# Exploring a minibinder for a DUF4274 protein

The target is a DUF4274 domain-containing protein from Bacillaceae.

Target sequence: MDKQNINVLEQLLYYTDKINILSHLSKMDNPLMLHFFAANYNWNNGFDIPMAILENKTCDFGTGLLMFHYADGFRMLENPNGGTDHSLEHWGYFLNKVYHKLVNKEFKSQKISFDPGLTKVQRYKLQKINPDLPELLISQSPGVVVDIPAI

Starting minibinder: DPDKVTFEVGGAKLTFDDKGHVKSNRALSREEKLEIVEQIQDKDGDFFDIDIDELEKLSDKEFDKEVEEFLDEAKEYYKDELRKKKKKLQ

In silico complex, binder last:
Amino acid sequence: MDKQNINVLEQLLYYTDKINILSHLSKMDNPLMLHFFAANYNWNNGFDIPMAILENKTCDFGTGLLMFHYADGFRMLENPNGGTDHSLEHWGYFLNKVYHKLVNKEFKSQKISFDPGLTKVQRYKLQKINPDLPELLISQSPGVVVDIPAI
Amino acid sequence: DPDKVTFEVGGAKLTFDDKGHVKSNRALSREEKLEIVEQIQDKDGDFFDIDIDELEKLSDKEFDKEVEEFLDEAKEYYKDELRKKKKKLQ
């Protein structure tokens, strides 16, 4: 990825207010830029920006999978009977949206591979607790493996 | 890493750097956010003075707002501290 695109991502991630970030993301038509933004996003800054990435028509399946895990989707899978311990307006709402899009394959492309990176122990324990979990959520997604820049 | 300060809970990491950036490898739960705030205050309690017991009582919305404000202060503090530390080593 070229230096100019890295500079654009740095400005959006760290030096741009939320309204302008959302405006830029809605117009972004580069799936790799969306992927790199999501990977470098501080996932404790709320889910409005992640939701905008998810709703962008060029968002790749691999980016959806990245966001599921960076939003702490593993905790959702560990607690299949999860109650009201999660914020329904924040974490739970976003996570359910991305879960449904992944499971129902509602992305228009699968060009960027993302590997959730679960260990054998994590996979074993998770499958024991949640035997009906969709395997695609814990497997490497299709596409080209990319080097995610540290921004 | 001399350019970063990292706090860790349950496999999640929150990292502050000398540019004032905050990174996390995943979203933190409410309990994990509370533990991170406690770790920051334990490390630098001369500067940070949040009431953990009162924070724990807040609604999810108020909690997230207070933690966001706390972390906004922390990022500036660690940016300055890391830059001071680099000058002393040079």

Every structure and binding effect described here is inferred by computation, not observed in an experiment.

## 1. R26D and E32R

What happens when R26D, in a binder loop, and E32R, in helix 1, reverse their charges together?

Result: The mutant is predicted to bind far more weakly than the template (the best design so far, here the starting one) and has no reliable pose. In the template, binder Arg26 rests against target Tyr70 and forms a salt bridge with target Asp72, while binder Glu32 pairs with target Arg75. The reversals probably turn these attractions into repulsions, though neither is tested alone.

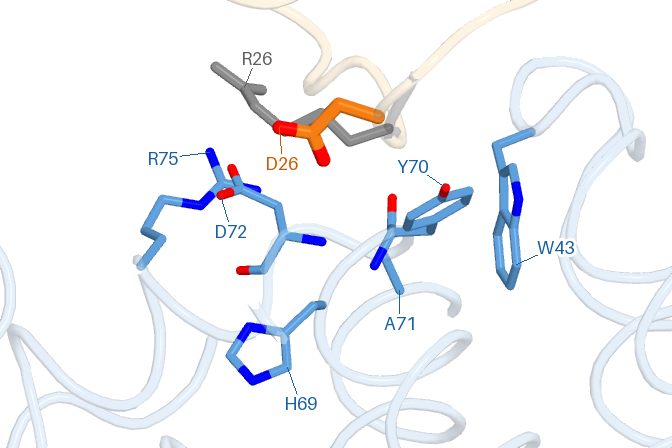
R26D, with the old side chain gray, the new one orange and target residues, including Tyr70, Asp72 and Arg75, blue. In every panel, a dashed line is a polar contact in that particular model; the text follows the consensus of the predictions, so the two can differ.

## 2. H21L and R26H

How does the binder fare with H21L in strand 3 plus R26H?

Result: It comes out far behind in the prediction, with its placement uncertain. Binder His21 normally lies against target Tyr14 and hydrogen-bonds to Tyr15, a bond leucine's side chain cannot make. Histidine at 26, shorter than arginine and mostly neutral, is a poor partner for target Asp72. Either change could be responsible.

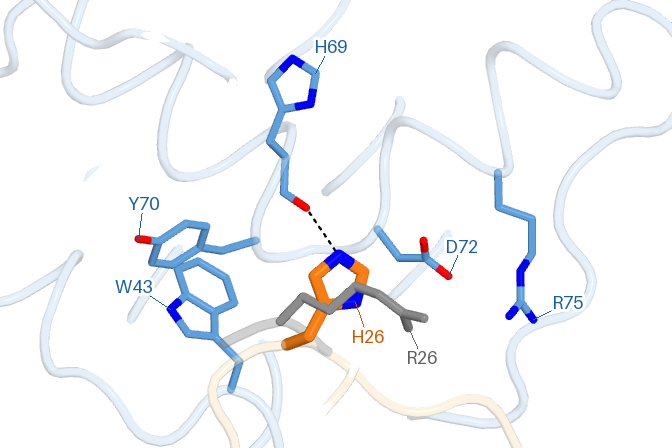
R26H near target Tyr70, Asp72 and Arg75.

## 3. A27N

Does the binder's loop benefit from the larger, polar side chain of A27N?

Result: The replacement is computed to be unfavorable. Like alanine, Asn27 touches target Trp43 and Ala71 and bonds backbone to backbone with Tyr70. It adds contact with target Phe47 and hydrogen bonds to Arg75 and the Trp43 backbone, but binder Glu32 loses its salt bridge to Arg75. That loss, or the cost of burying an amide among nonpolar groups, may outweigh the gains.

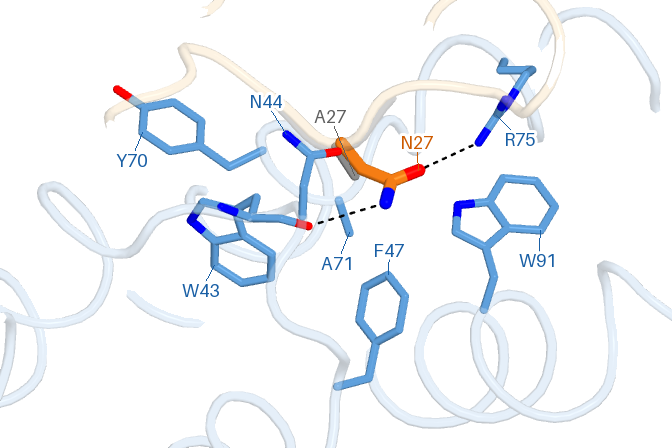
A27N among target Trp43, Phe47, Tyr70, Ala71 and Arg75.

## 4. N25G and K33D

What follows from pairing N25G in the loop with K33D in helix 1?

Result: The pair is predicted to destabilize the complex greatly, leaving no trustworthy pose. In the template, binder Asn25 only grazes target Tyr70, and binder Lys33 leans on target Asn44. Glycine may loosen the loop, and aspartate brings negative charge toward a fairly acidic target, but these effects cannot be separated.

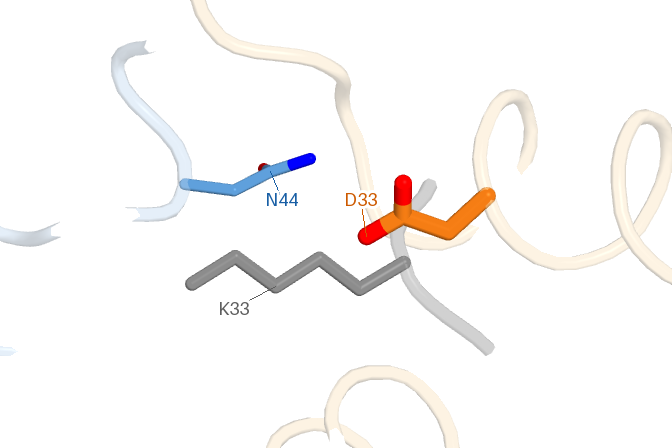
K33D beside target Asn44.

## 5. V22Y and K75A

How do V22Y in strand 3 and K75A in helix 3 affect the binder?

Result: The mutant comes out ahead in the prediction and becomes the template. Binder Val22 merely brushed target Tyr14 and Asn42, whereas Tyr22 hydrogen-bonds to Asn42 through its backbone. Binder Lys19 now pairs with target Glu10, and binder Lys23 bonds to target Tyr14. Binder His21 trades its bond to target Tyr15 for packing, and binder Ala27 leaves target Trp43. Binder position 75 makes no lasting contact either way, which suggests a better-seated strand, although the credit belongs to the pair.

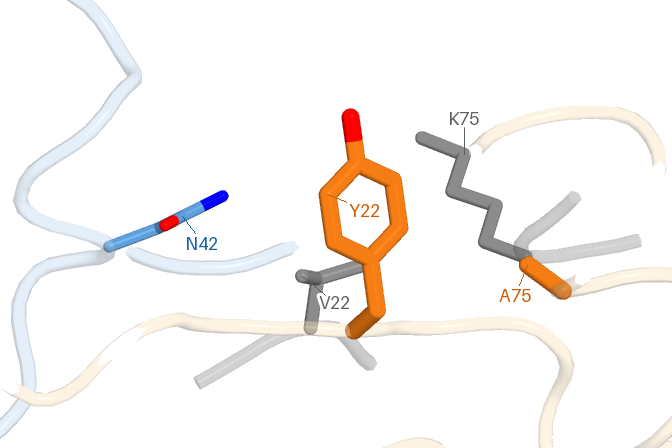
V22Y and K75A, with target Asn42.

## 6. D60E

Does D60E, which lengthens an acidic side chain in helix 3, make a difference?

Result: Yes, the mutant is predicted to bind much worse. Both Asp60 and Glu60 of the binder rest against target Ser87, so the contacts do not explain the drop.

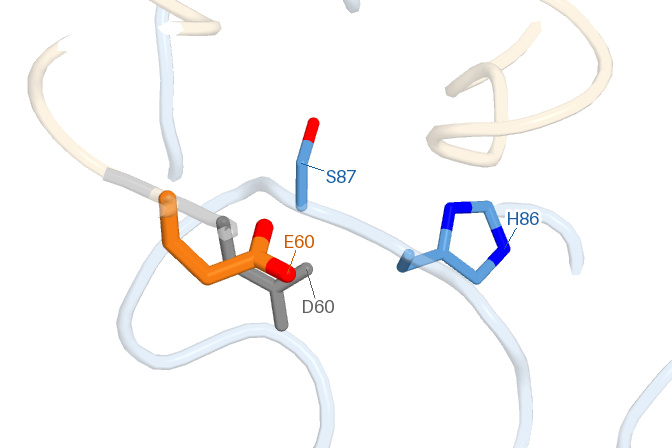
D60E near target His86 and Ser87.

## 7. R30E

What does the charge reversal R30E do in helix 1?

Result: It is computed to be strongly unfavorable. Binder Arg30 shares a backbone hydrogen bond with target Asp85, while Glu30 holds no persistent contact. Binder Asp60 also leaves target Ser87, though binder Ala27 gains contact with target Trp91. Repulsion between the new glutamate and Asp85 is a plausible cause.

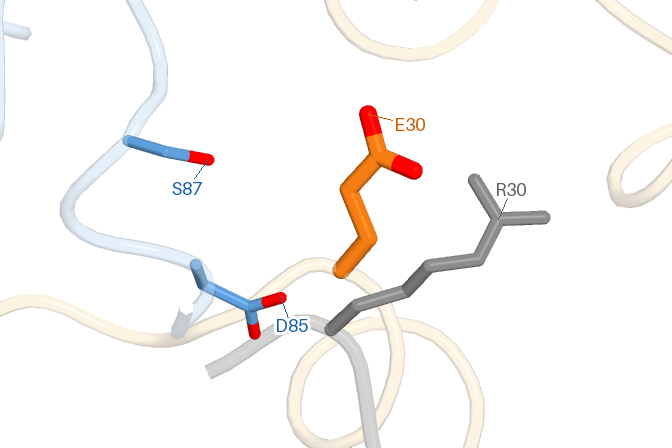
R30E with target Asp85 and Ser87.

## 8. S24A

What is the effect of removing a hydroxyl from strand 3 with S24A?

Result: The mutant is predicted to bind more tightly and takes over as the template. Binder Ala24 keeps serine's backbone hydrogen bonds to target Asn42 and Trp43, while binder Lys23 swaps a hydrogen bond to target Asn40 for packing. Since the backbone does the bonding at 24, a methyl may fit without the cost of shielding a hydroxyl from water.

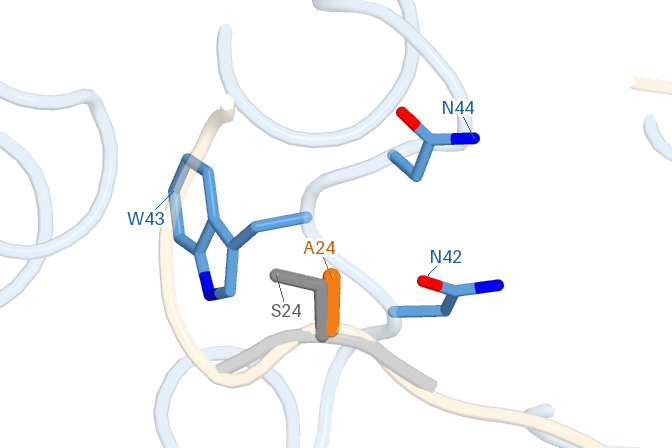
S24A alongside target Asn42, Trp43 and Asn44.

## 9. L71F

Does an aromatic ring in helix 3, introduced by L71F, change anything?

Result: Predicted binding is essentially unchanged, and the template stays. Leucine and phenylalanine at binder position 71 both only skim target Asn44, so the ring apparently finds little extra surface to cover.

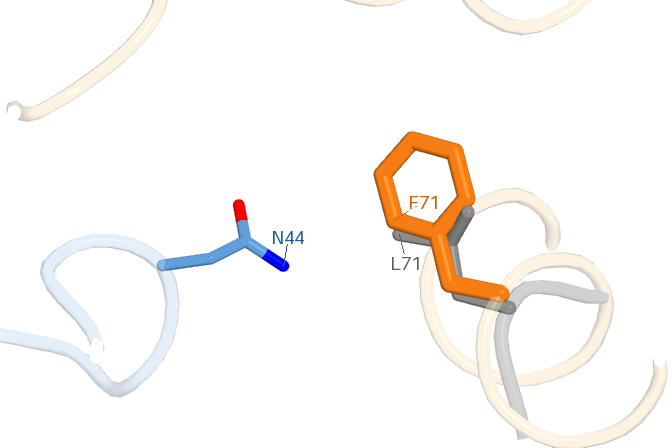
L71F near target Asn44.

## 10. K23Y

How does strand 3 respond to K23Y?

Result: The replacement is predicted to destabilize the complex severely. Binder Lys23 stretches along target Asn40, Tyr41 and Asn42, hydrogen-bonding to Tyr14 and the backbones of Asn40 and Ile151. Of these contacts, Tyr23 keeps only the packing on Asn40, and it bonds to the target's Ala39 backbone instead. Binder Lys19, His21 and Tyr22 also lose contacts, which gains at binder Ala27 and Leu28 do not offset. A rigid ring seems unable to stand in for a flexible chain tipped with a charged hydrogen-bond donor.

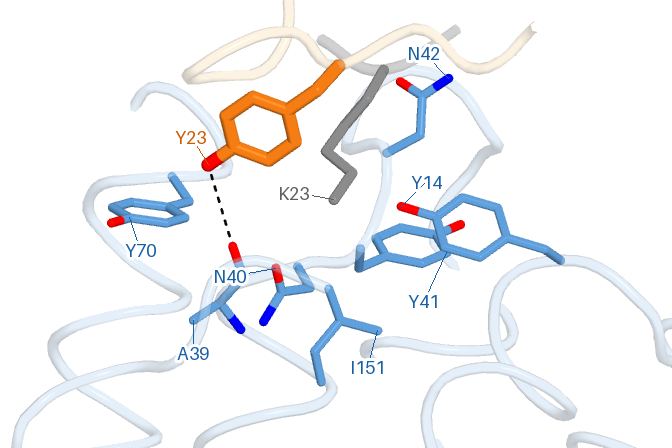
K23Y among target Tyr14, Ala39, Asn40, Tyr41, Asn42 and Ile151.

## 11. S29T and R30E

What if R30E is combined with S29T in the preceding loop?

Result: This mutant comes out behind in the prediction. Binder Thr29 extends serine's contact with target Asp85 to Arg75 and His86. Binder Glu30 bonds to Asp85 through its backbone, but it lacks arginine's contact with target Ser87 and puts negative charge beside Asp85. Repulsion would fit both mutants carrying R30E, although threonine's own effect is unknown.

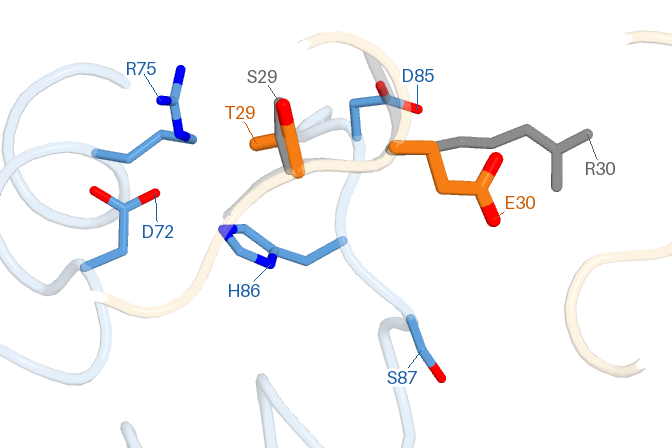
S29T and R30E near target Arg75, Asp85, His86 and Ser87.

## 12. K23D and R30Q

How does the binder do when K23D and R30Q remove its positive charges at these positions?

Result: It is predicted to bind far worse and has no dependable pose. Aspartate at binder position 23 is short and cannot donate lysine's hydrogen bonds to the target's Asn40 and Ile151 backbones. Glutamine at 30 gives up a positive charge near target Asp85. Both may contribute.

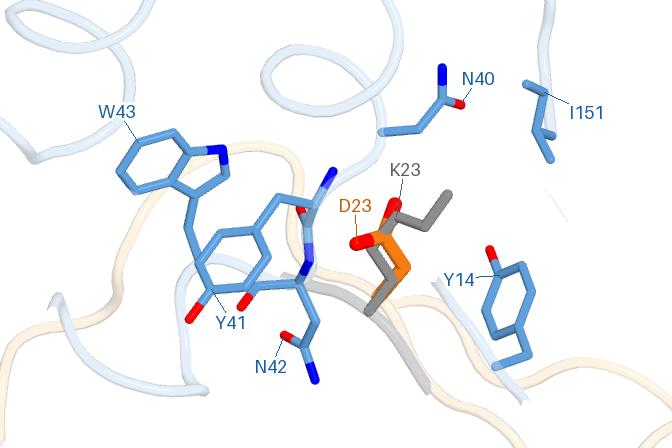
K23D, with the mutant laid onto the earlier design's pose, near target Tyr14, Asn40, Asn42 and Ile151.

## 13. K33V

What does K33V, a small branched replacement in helix 1, bring?

Result: The mutant comes out about level in the prediction and is not carried forward. Binder Lys33 hydrogen-bonds to target Ser87 in this template, whereas Val33 only brushes target Asn44. Binder Lys23 shifts from packing against target Asn40 to an added hydrogen bond with it. The bond to Ser87 appears dispensable.

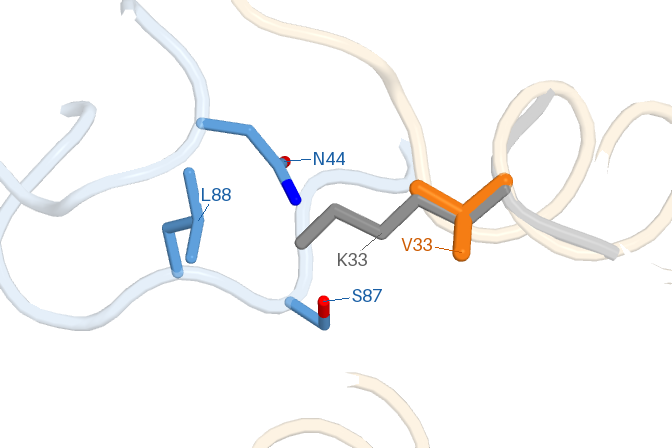
K33V with target Asn44, Ser87 and Leu88.

## 14. K23M and L71K

Can the binder accommodate K23M together with L71K?

Result: The combination is computed to be highly unfavorable, and no convincing pose emerges. Methionine approaches the length of binder Lys23 but lacks the amino group that bonds to target Tyr14, Asn40 and Ile151. Binder Leu71 has little contact with the target, yet a charge there could disturb the binder's own packing, so the cause remains open.

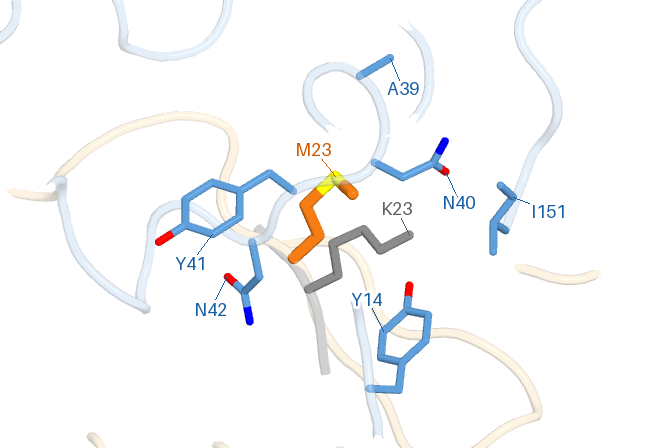
K23M near target Tyr14, Asn40, Tyr41, Asn42 and Ile151.

## 15. A24G

What happens when A24G removes the side chain at this strand position altogether?

Result: The mutant is predicted to bind more weakly. Binder Gly24 loses the backbone bonds to target Asn42 and Trp43. Binder Lys19 and His21 also let go of target Glu10 and Tyr15, respectively, despite new contacts at binder Ala27 and Leu28. Glycine's flexibility probably unsettles a backbone that both serine and alanine hold in place.

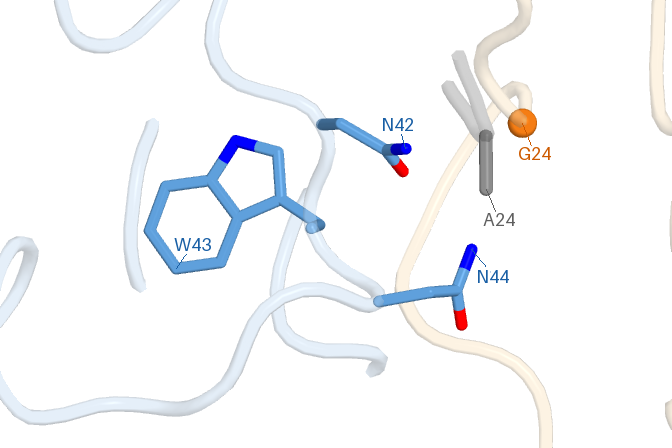
A24G beside target Asn42, Trp43 and Asn44.

## 16. P2V and E68N

What comes of P2V near the binder's N-terminus and E68N in helix 3?

Result: Together they are predicted to stabilize the complex, and the mutant becomes the template. Binder Asn68 hydrogen-bonds to target Asn44, which Glu68 did not steadily reach, and binder Tyr22 now lies against Asn44 too. Binder Glu31 no longer sits close to the like-charged target Asp85, while the salt bridge from binder Lys19 to target Glu10 disappears. Binder position 2 has no lasting contact either way, so the new amide is the likelier contributor, though it is not tested alone.

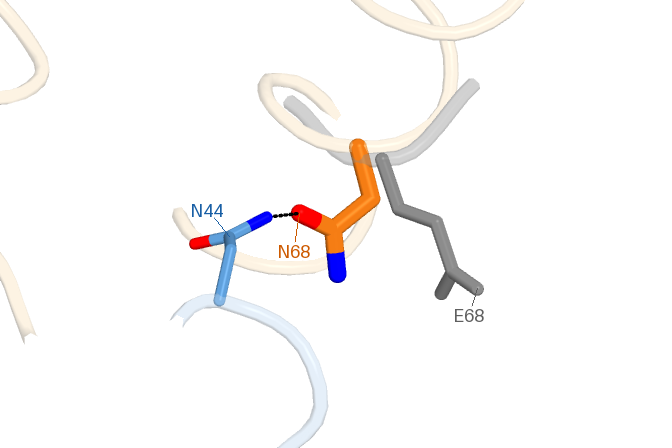
E68N beside target Asn44.

## 17. Y22F

Does the tyrosine hydroxyl removed by Y22F matter?

Result: The replacement is computed to be roughly neutral, so the template keeps tyrosine. Binder Phe22 loses the hydrogen bond to target Asn44 but still packs there and keeps its backbone bond to target Asn42. The ring and backbone seem to suffice.

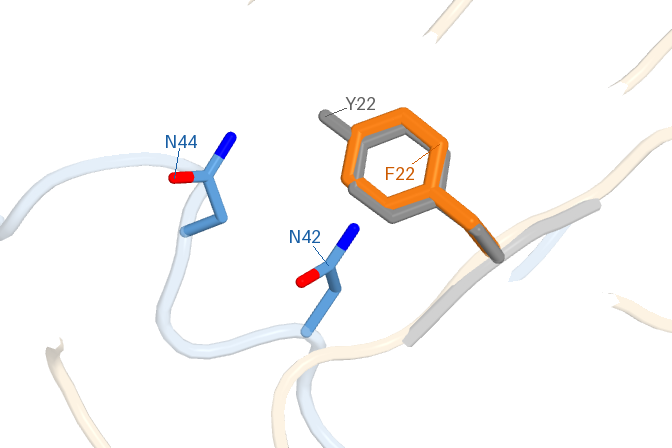
Y22F with target Asn42 and Asn44.

## 18. A27G and E32L

How does the binder fare with A27G in the loop and E32L in helix 1?

Result: It falls far behind in the prediction. Binder Gly27 keeps the backbone bond to target Tyr70 but loses alanine's packing against Phe47 and Ala71. Binder Leu32 cannot form a salt bridge with target Arg75, and binder Arg26 loses its own with target Asp72. The return of binder Lys19 to target Glu10 does not compensate. Lost packing and lost charge pairing could both contribute.

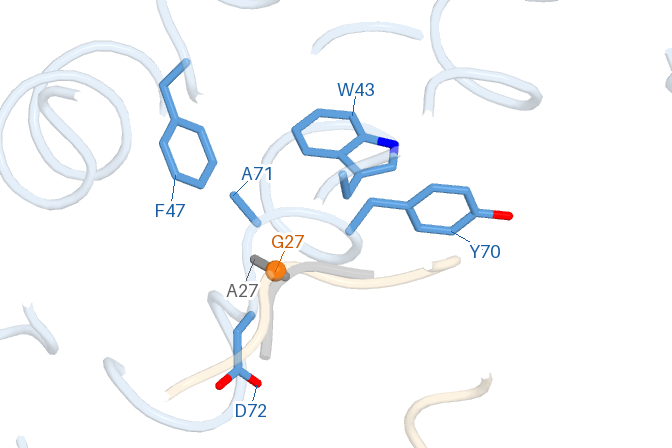
A27G among target Phe47, Tyr70, Ala71 and Asp72.

## The best design

The best design is mutant 16, which carries P2V, V22Y, S24A, E68N and K75A. It is predicted to bind far better than the starting minibinder, with a confidently modelled interface.

Final sequence: DVDKVTFEVGGAKLTFDDKGHYKANRALSREEKLEIVEQIQDKDGDFFDIDIDELEKLSDKEFDKEVNEFLDEAAEYYKDELRKKKKKLQ

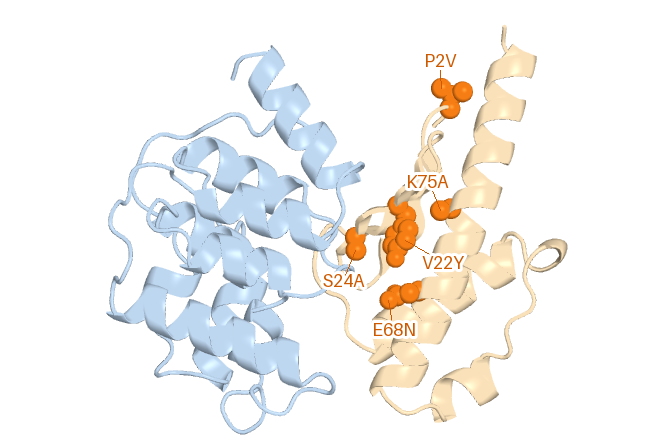
The whole final complex, with the target pale blue, the binder pale orange and side chains that differ from the start as orange spheres.

## What this target wants from a binder

The predictions favor a binder strand whose backbone bonds to target Asn42 and Trp43. Along it, His21 covers target Tyr14 and Tyr15, and either tyrosine or phenylalanine at 22 lies against target Asn44. Lysine at 23 reaches target Tyr14, Asn40 and Ile151, and every mutant lacking it falls far behind. At 24, alanine does better than serine or glycine.

In the next loop, they favor a small nonpolar Ala27 against target Phe47 and Ala71, with its backbone bonded to Tyr70. Around it, binder Arg26 pairs with target Asp72 and binder Glu32 with target Arg75, though these charged residues were only replaced in combinations. Helix 3 does best with Asp60 against target Ser87 and, less certainly, Asn68 bonded to target Asn44.

Valine at binder position 33 and phenylalanine at 71 are tolerated. The predictions argue against glutamate at 30 or 60, tyrosine at 23, glycine at 24 and asparagine at 27, even where the replacement brings new contacts.